Side-chain swaps in a minibinder against a Vibrionaceae oxidoreductase domain protein

The target is an oxidoreductase molybdopterin-binding domain-containing protein from Vibrionaceae, possibly just one domain of it.

Target sequence: MLLIILFVAAKAPAQTHLDESLGMKIRFESRDVTYDYTMAELTKIAPRQLSTPLPWRKEKRTYQGIYLEDLLKHHESSLNIRCIEIVAANGYKATFTQDSLANTHFFLAYQDEGQPISIRQKGPITVISDLNNLNDQAMRDLSLAYHLVWFANEIVVFEE

Starting binder, 82 residues: MSQEMRNRREAIDLVRRHLAANEEMKRRFGMSDSDLRAHIAEIREFAEAGGFKFLLILMLRKLFGDFIPDAVDEAARRIRAN

Predicted structure:
């Protein structure tokens, strides 16, 4: 009883201003600078759609988001990248090498069929890619699962 | 039973024993008990269909991140060494 009452206030603030709330940080290690994007700001940078199944969600859905390459181009960083880390809100992180970035167009999804992505569906931002035409074995590839970061909230760019 | 099947069963059993344990995960990350159970069930189904030990451990690391129970992390190290 008491714990439920104490947590009621924690639920209200985060969802009333989706456009002003959770978004993405992008940090450039060599420049010692961090850019904070609200969801509203993030949605203004080269918004795209991607329709794809996911390894953990076989139903094909249309996601709204931004390609990682376009976010990096917005910061004039596409030519000098040694590697990138994408960091999840829970501390999970994955390293994206030049090879992984060249071979896959990673997509930072922030909406699912026009709706915010719930934490149950790995939101509010989840890293995906075009997985159409993958068979069951390819959908279970370890490197694929490694790079599809759930609950993503920070990108760390390591430049040359 | 193969070594891979034993490792798989051990990792799943460890997750079950610690399923409800991580109050930090619930409070600081905001994941409800039902959300957590749904994620665990999804990971188990996906990894079991795929035959799977490293995939299961990776997906548990993706779910728990910094809040991963020590026993699950220890099981993951043992499975990787084999």

The target's site is built mostly from loops. It offers aromatic rings (Trp56, Tyr92, Tyr146, Trp150, Phe151), aliphatic surfaces (Pro55, Ile119, Leu142), polar Asn90 and positive charges (Arg120, Lys122, Arg140). All structures and outcomes here are computed predictions, untested by experiment. Every swap is made in the binder and judged against the running best, initially the starting design.

1. Q: Binder Asp35 grazes target Ile119 and Arg120, while binder Leu55 rests against target Arg140 and Leu142. Should D35W and L55Y go into affinity maturation together?

A: No; they are predicted to undermine binding, so the start remains the running best. The new tryptophan meets target Arg120 and the tyrosine adds target Ala145, but binder Phe29, Met31 and His39 lose contacts with target Ile119. The added bulk may shift the binder, though neither swap can be blamed alone.

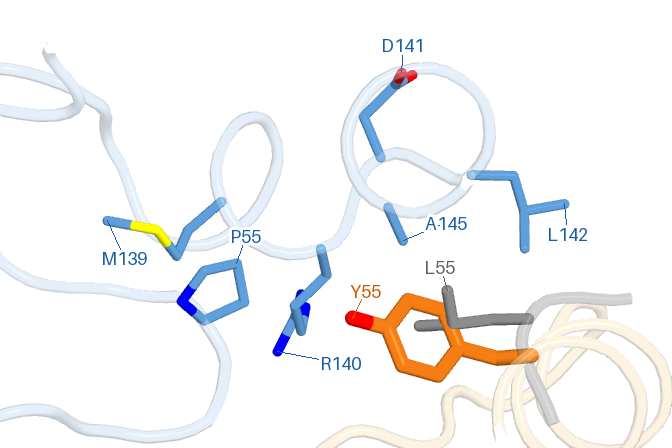
L55Y beside target Pro55, Arg140, Leu142 and Ala145, with the old side chain gray, the new one orange and target residues blue. Each close-up shows one of several predicted models, with close polar atoms joined by dashes; only those that persist from model to model count as bonds in the text.

2. Q: Binder Ile43, in helix 3, lies against target Trp150. How does I43L alter recognition of the target?

A: Predicted recognition improves greatly, and I43L is carried forward. The leucine has no steady target contact itself, but binder Leu55 gains target Pro55 and Trp56, and binder Phe52 gains target Leu142. Binder Glu42 and Phe46 give up some contacts. Leucine suits helices better than beta-branched isoleucine and may let its neighbours settle differently.

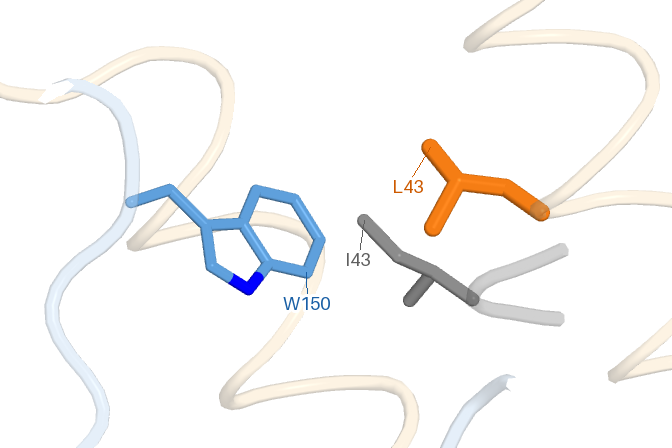
I43L beside target Trp150.

3. Q: Binder Leu55, in helix 4, now touches target Pro55, Trp56 and Leu142. Is L55S favourable or unfavourable for binding?

A: Strongly unfavourable in the prediction, so leucine stays. Serine makes no lasting target contact, and is probably too small and polar to cover this hydrophobic patch.

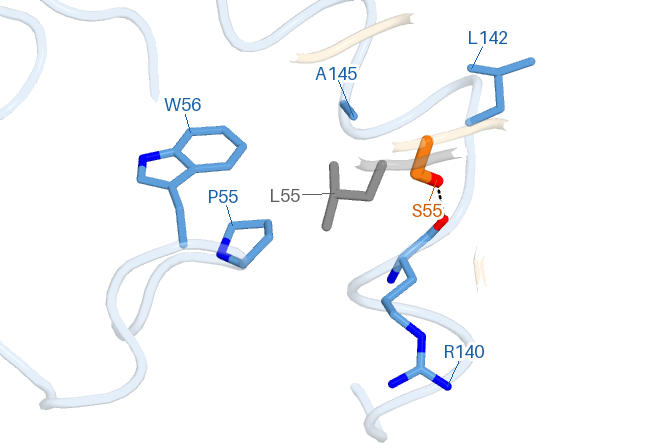
L55S with target Pro55, Trp56 and Leu142.

4. Q: Binder Met31 reaches from a loop to target Ile119 and Phe151. Should M31R go into affinity maturation?

A: No; it is predicted to undermine binding severely and is dropped. The variant cannot be placed reliably on the target, so its contacts are unknown. A plausible cause is the cost of burying a charge against nonpolar side chains.

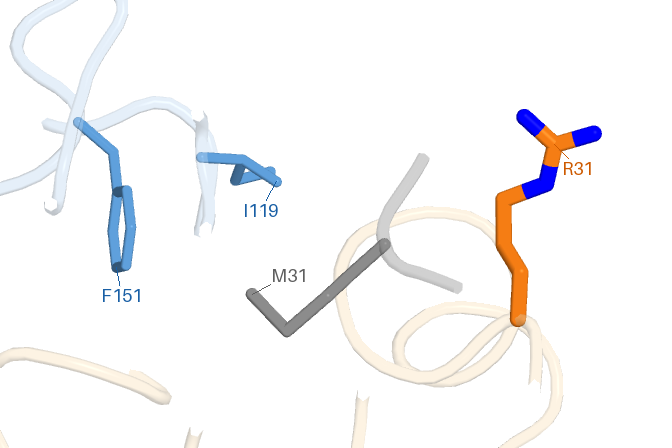
M31R laid onto the earlier design's pose, near target Ile119 and Phe151.

5. Q: In binder helix 4, Arg61 brushes target Tyr92. Its neighbour Lys62 lies against target Trp56, Tyr92 and Trp150, hydrogen-bonding to that tyrosine and the backbone of target Ala145, Tyr146 and Leu148. How do R61M and K62V together alter recognition?

A: Predicted recognition worsens sharply, and neither is kept. No dependable bound arrangement emerges. Short, branched valine probably cannot fill the lysine's aromatic pocket, although R61M may also contribute.

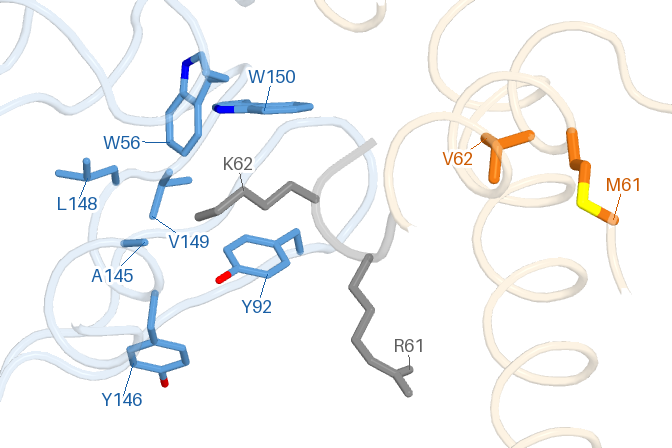
K62V and R61M superimposed on the earlier design's pose, with target Trp56, Tyr92, Tyr146 and Trp150.

6. Q: Binder Phe52, in a loop, contacts target Arg140 and Leu142; binder Phe54, in helix 4, touches the same leucine. Is F52D with F54E favourable or unfavourable?

A: Favourable for predicted binding, and both join the running best. The aspartate stays against target Arg140 and the glutamate against target Leu142. Acidic groups may suit the arginine's surroundings better than phenyl rings, but no new salt bridge appears, and the two effects cannot be separated.

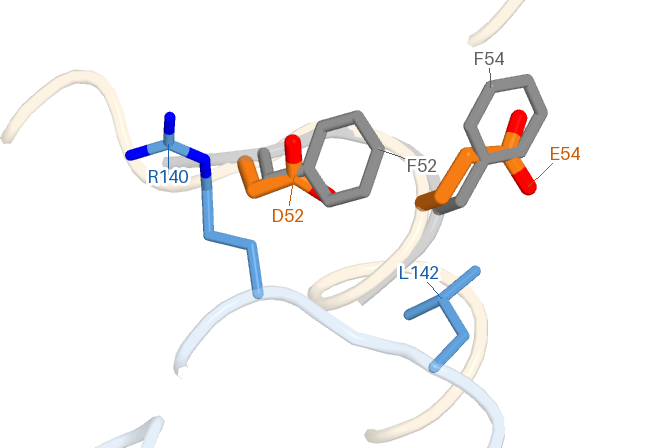
F52D and F54E beside target Arg140 and Leu142.

7. Q: Binder Phe64, in helix 4, has no consistent contact with the target. Should F64A go into affinity maturation?

A: Yes; it is predicted to boost binding and is carried forward. Alanine only skims target Asn90. Binder Met31 gains target Phe151, binder Leu58 gains target Tyr146, and binder His39 trades a hydrogen bond to target Lys122 for one to the backbone of target Arg120. Binder Leu63 loses some packing. The benefit looks indirect, perhaps from helices resettling without the ring.

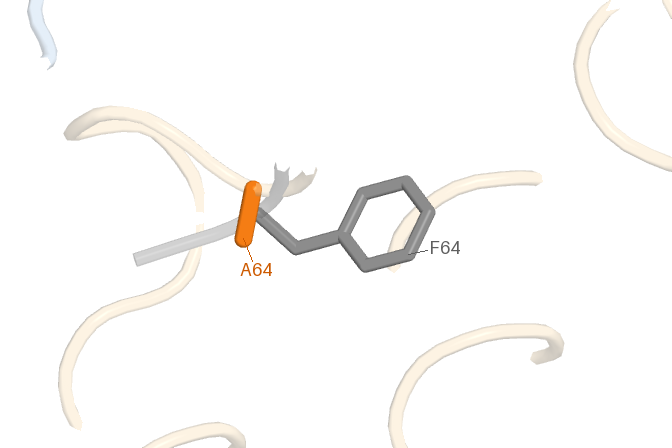
F64A, with no target residue near enough to draw.

8. Q: Binder Asp66, in a loop, shares a backbone-to-backbone hydrogen bond with target Asn90 and touches target Gly91. How does D66T alter recognition?

A: Predicted recognition is essentially unchanged, so aspartate stays. Threonine keeps both contacts and adds a hydrogen bond to the backbone of target Asn90. The main chain probably matters most here.

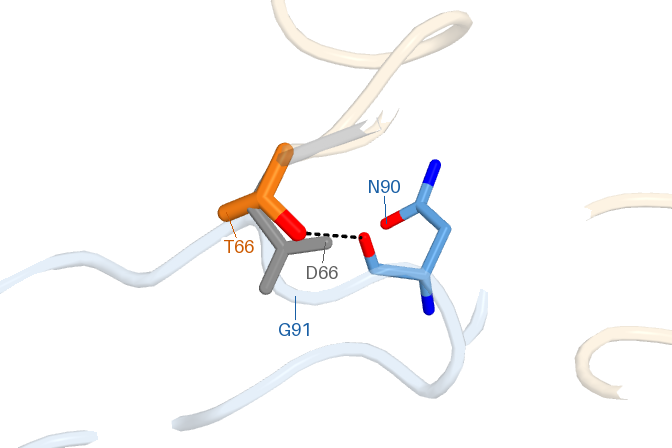
D66T beside target Asn90 and Gly91.

9. Q: Binder Phe29, in helix 2, nestles against target Ala89, Asn90, Ile119 and Phe151, while binder Asp66 meets target Asn90 and Gly91. Is F29V with D66S favourable or unfavourable?

A: Neither; the pair is predicted to be neutral and is not kept. Valine reaches the same partners as the ring, and serine bonds as threonine does, which may explain the tolerance.

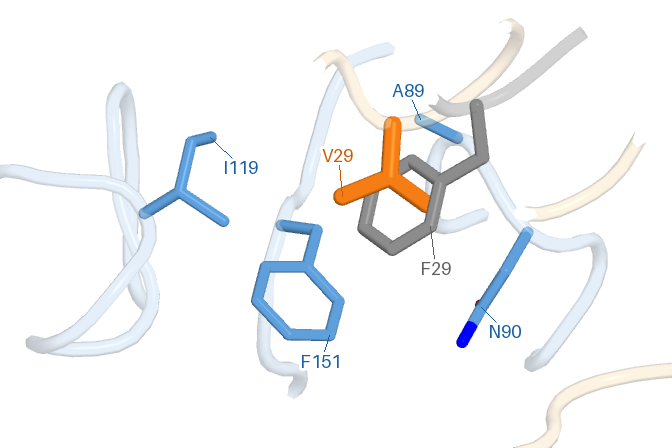
F29V among target Ala89, Asn90, Ile119 and Phe151.

10. Q: Binder Phe29 covers that same patch, and binder Phe46, in helix 3, only just reaches target Pro55. Should F29H and F46W go into affinity maturation?

A: Optional; modelled binding seems unaffected, and the running best stands. Histidine preserves the patch contacts, while the new tryptophan leans on target Trp56, with no evident net gain for the pair.

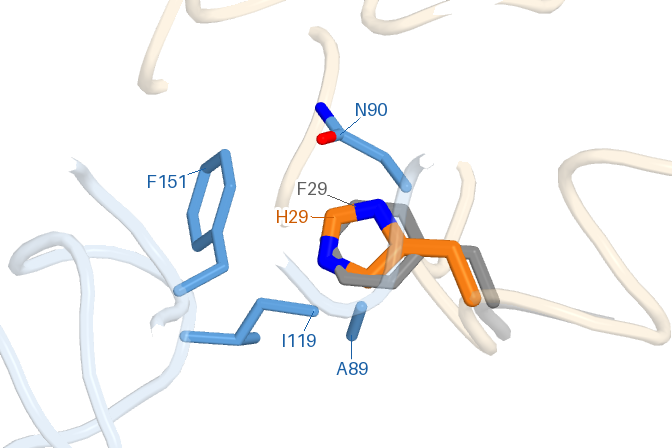
F29H among target Ala89, Asn90, Ile119 and Phe151.

11. Q: Binder Glu54 lies against target Leu142. How does E54D alter recognition?

A: Computed recognition is about the same, so glutamate stays. Aspartate, one carbon shorter, still touches the leucine, suggesting that reach is not critical.

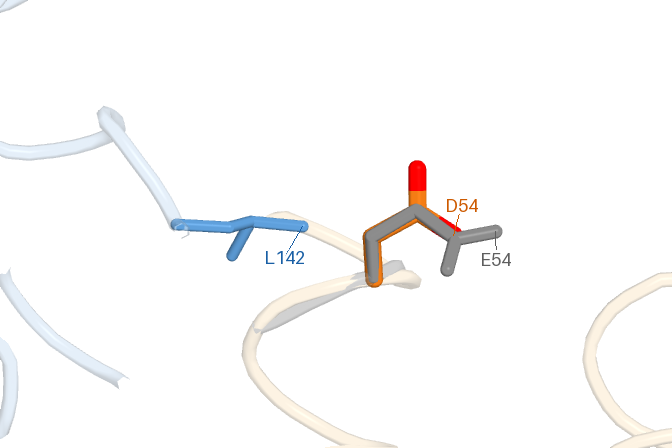
E54D beside target Leu142.

12. Q: Is E54I, which makes that partner of target Leu142 hydrophobic, favourable or unfavourable?

A: Neither; predicted binding holds level, and the swap is left out. Isoleucine keeps the contact, and binder Leu55 picks up target Trp56. A negative charge thus seems unnecessary at binder position 54.

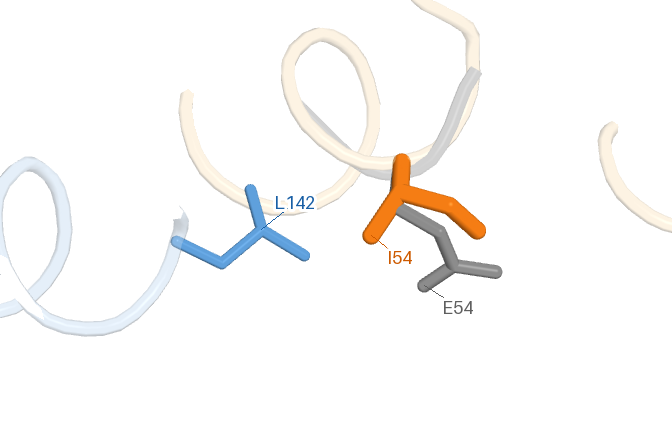
E54I beside target Leu142.

13. Q: Binder Ala38, in helix 3, touches target Arg120, and binder Lys62 hydrogen-bonds within the target's aromatic pocket. Should A38G and K62M go into affinity maturation?

A: Optional; predicted binding is similar, and neither is adopted. Glycine scarcely reaches the arginine. Methionine loses the lysine's side-chain hydrogen bonds but fits against target Trp56, Tyr92, Tyr146, Leu148 and Trp150. Set beside the valine variant, this suggests length matters more than charge, though both trials include a second swap.

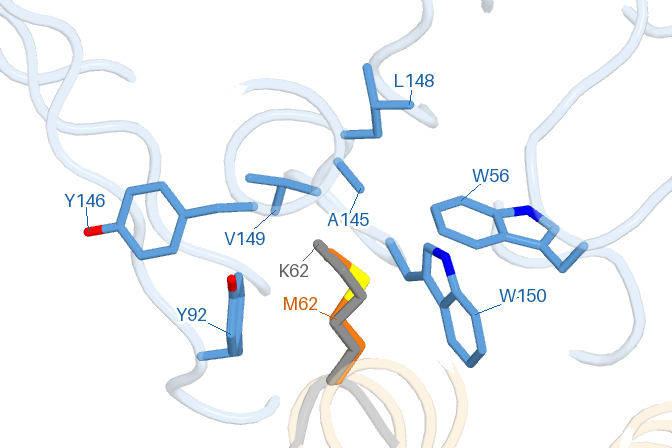
K62M among target Trp56, Tyr92, Tyr146, Leu148 and Trp150.

14. Q: Binder Phe29 still contacts target Ala89, Asn90, Ile119 and Phe151. How does F29V alone alter recognition?

A: Modelled recognition is effectively unchanged, and phenylalanine stays. Valine again retains these partners, so an aromatic ring appears dispensable.

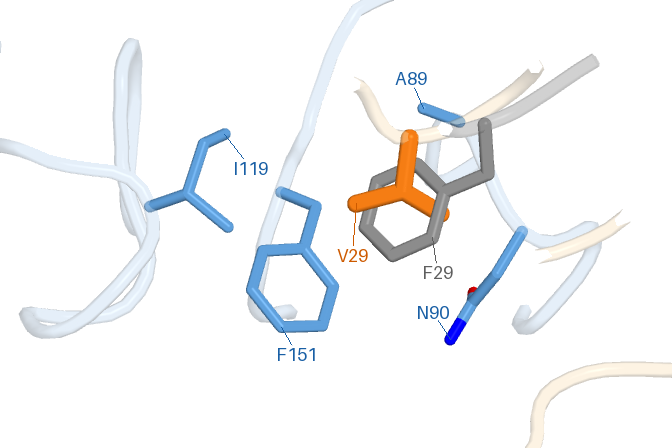
F29V with target Ala89, Asn90, Ile119 and Phe151.

15. Q: Binder Ala38 sits against target Arg120. Is A38R favourable or unfavourable?

A: Neither; it is predicted to be neutral, so alanine stays. The new arginine touches target Arg120, bringing like charges close, and binder Asp35 also gains packing there. The extra contact may offset the repulsion.

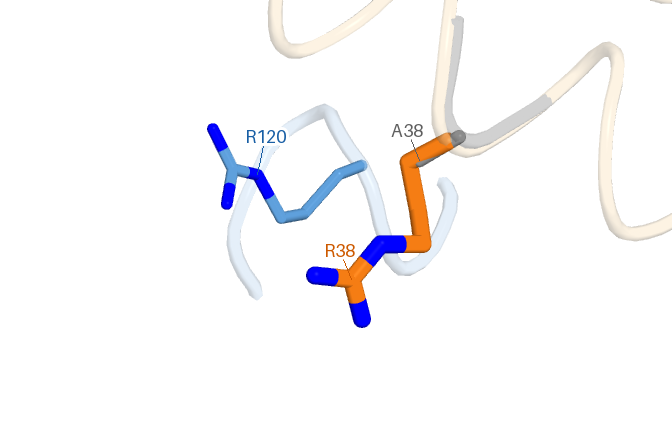
A38R beside target Arg120.

The overall best comes from trial 7 and carries I43L, F52D, F54E and F64A. It is predicted to bind far better than the start, with a confidently modelled interface.

Final sequence: MSQEMRNRREAIDLVRRHLAANEEMKRRFGMSDSDLRAHIAELREFAEAGGDKELLILMLRKLAGDFIPDAVDEAARRIRAN

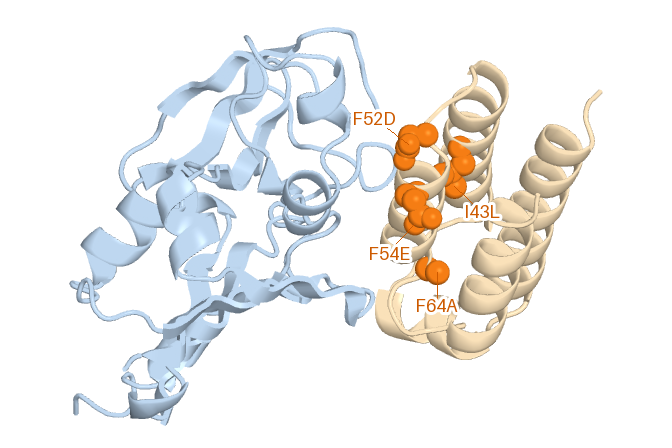
The final complex, with the target pale blue, the binder pale orange and side chains that differ from the start as orange spheres.

The predictions favour a binder anchored by hydrophobic packing: its Leu55 on target Pro55 and Leu142, its Met31 on target Ile119 and Phe151, and a long lysine or methionine at its position 62 among target Trp56, Tyr92 and Trp150. Binder His39, Glu42, Leu58 and Met59 also line the interface, though no trial varies them.

Around these anchors, the predictions favour leucine at binder position 43, alanine at 64, and aspartate at 52 paired with glutamate, aspartate or isoleucine at 54. Binder positions 29, 38 and 66 tolerate several side chains. The changes to avoid in the binder are arginine at 31, serine at 55, the bulky pair D35W and L55Y, and R61M with K62V.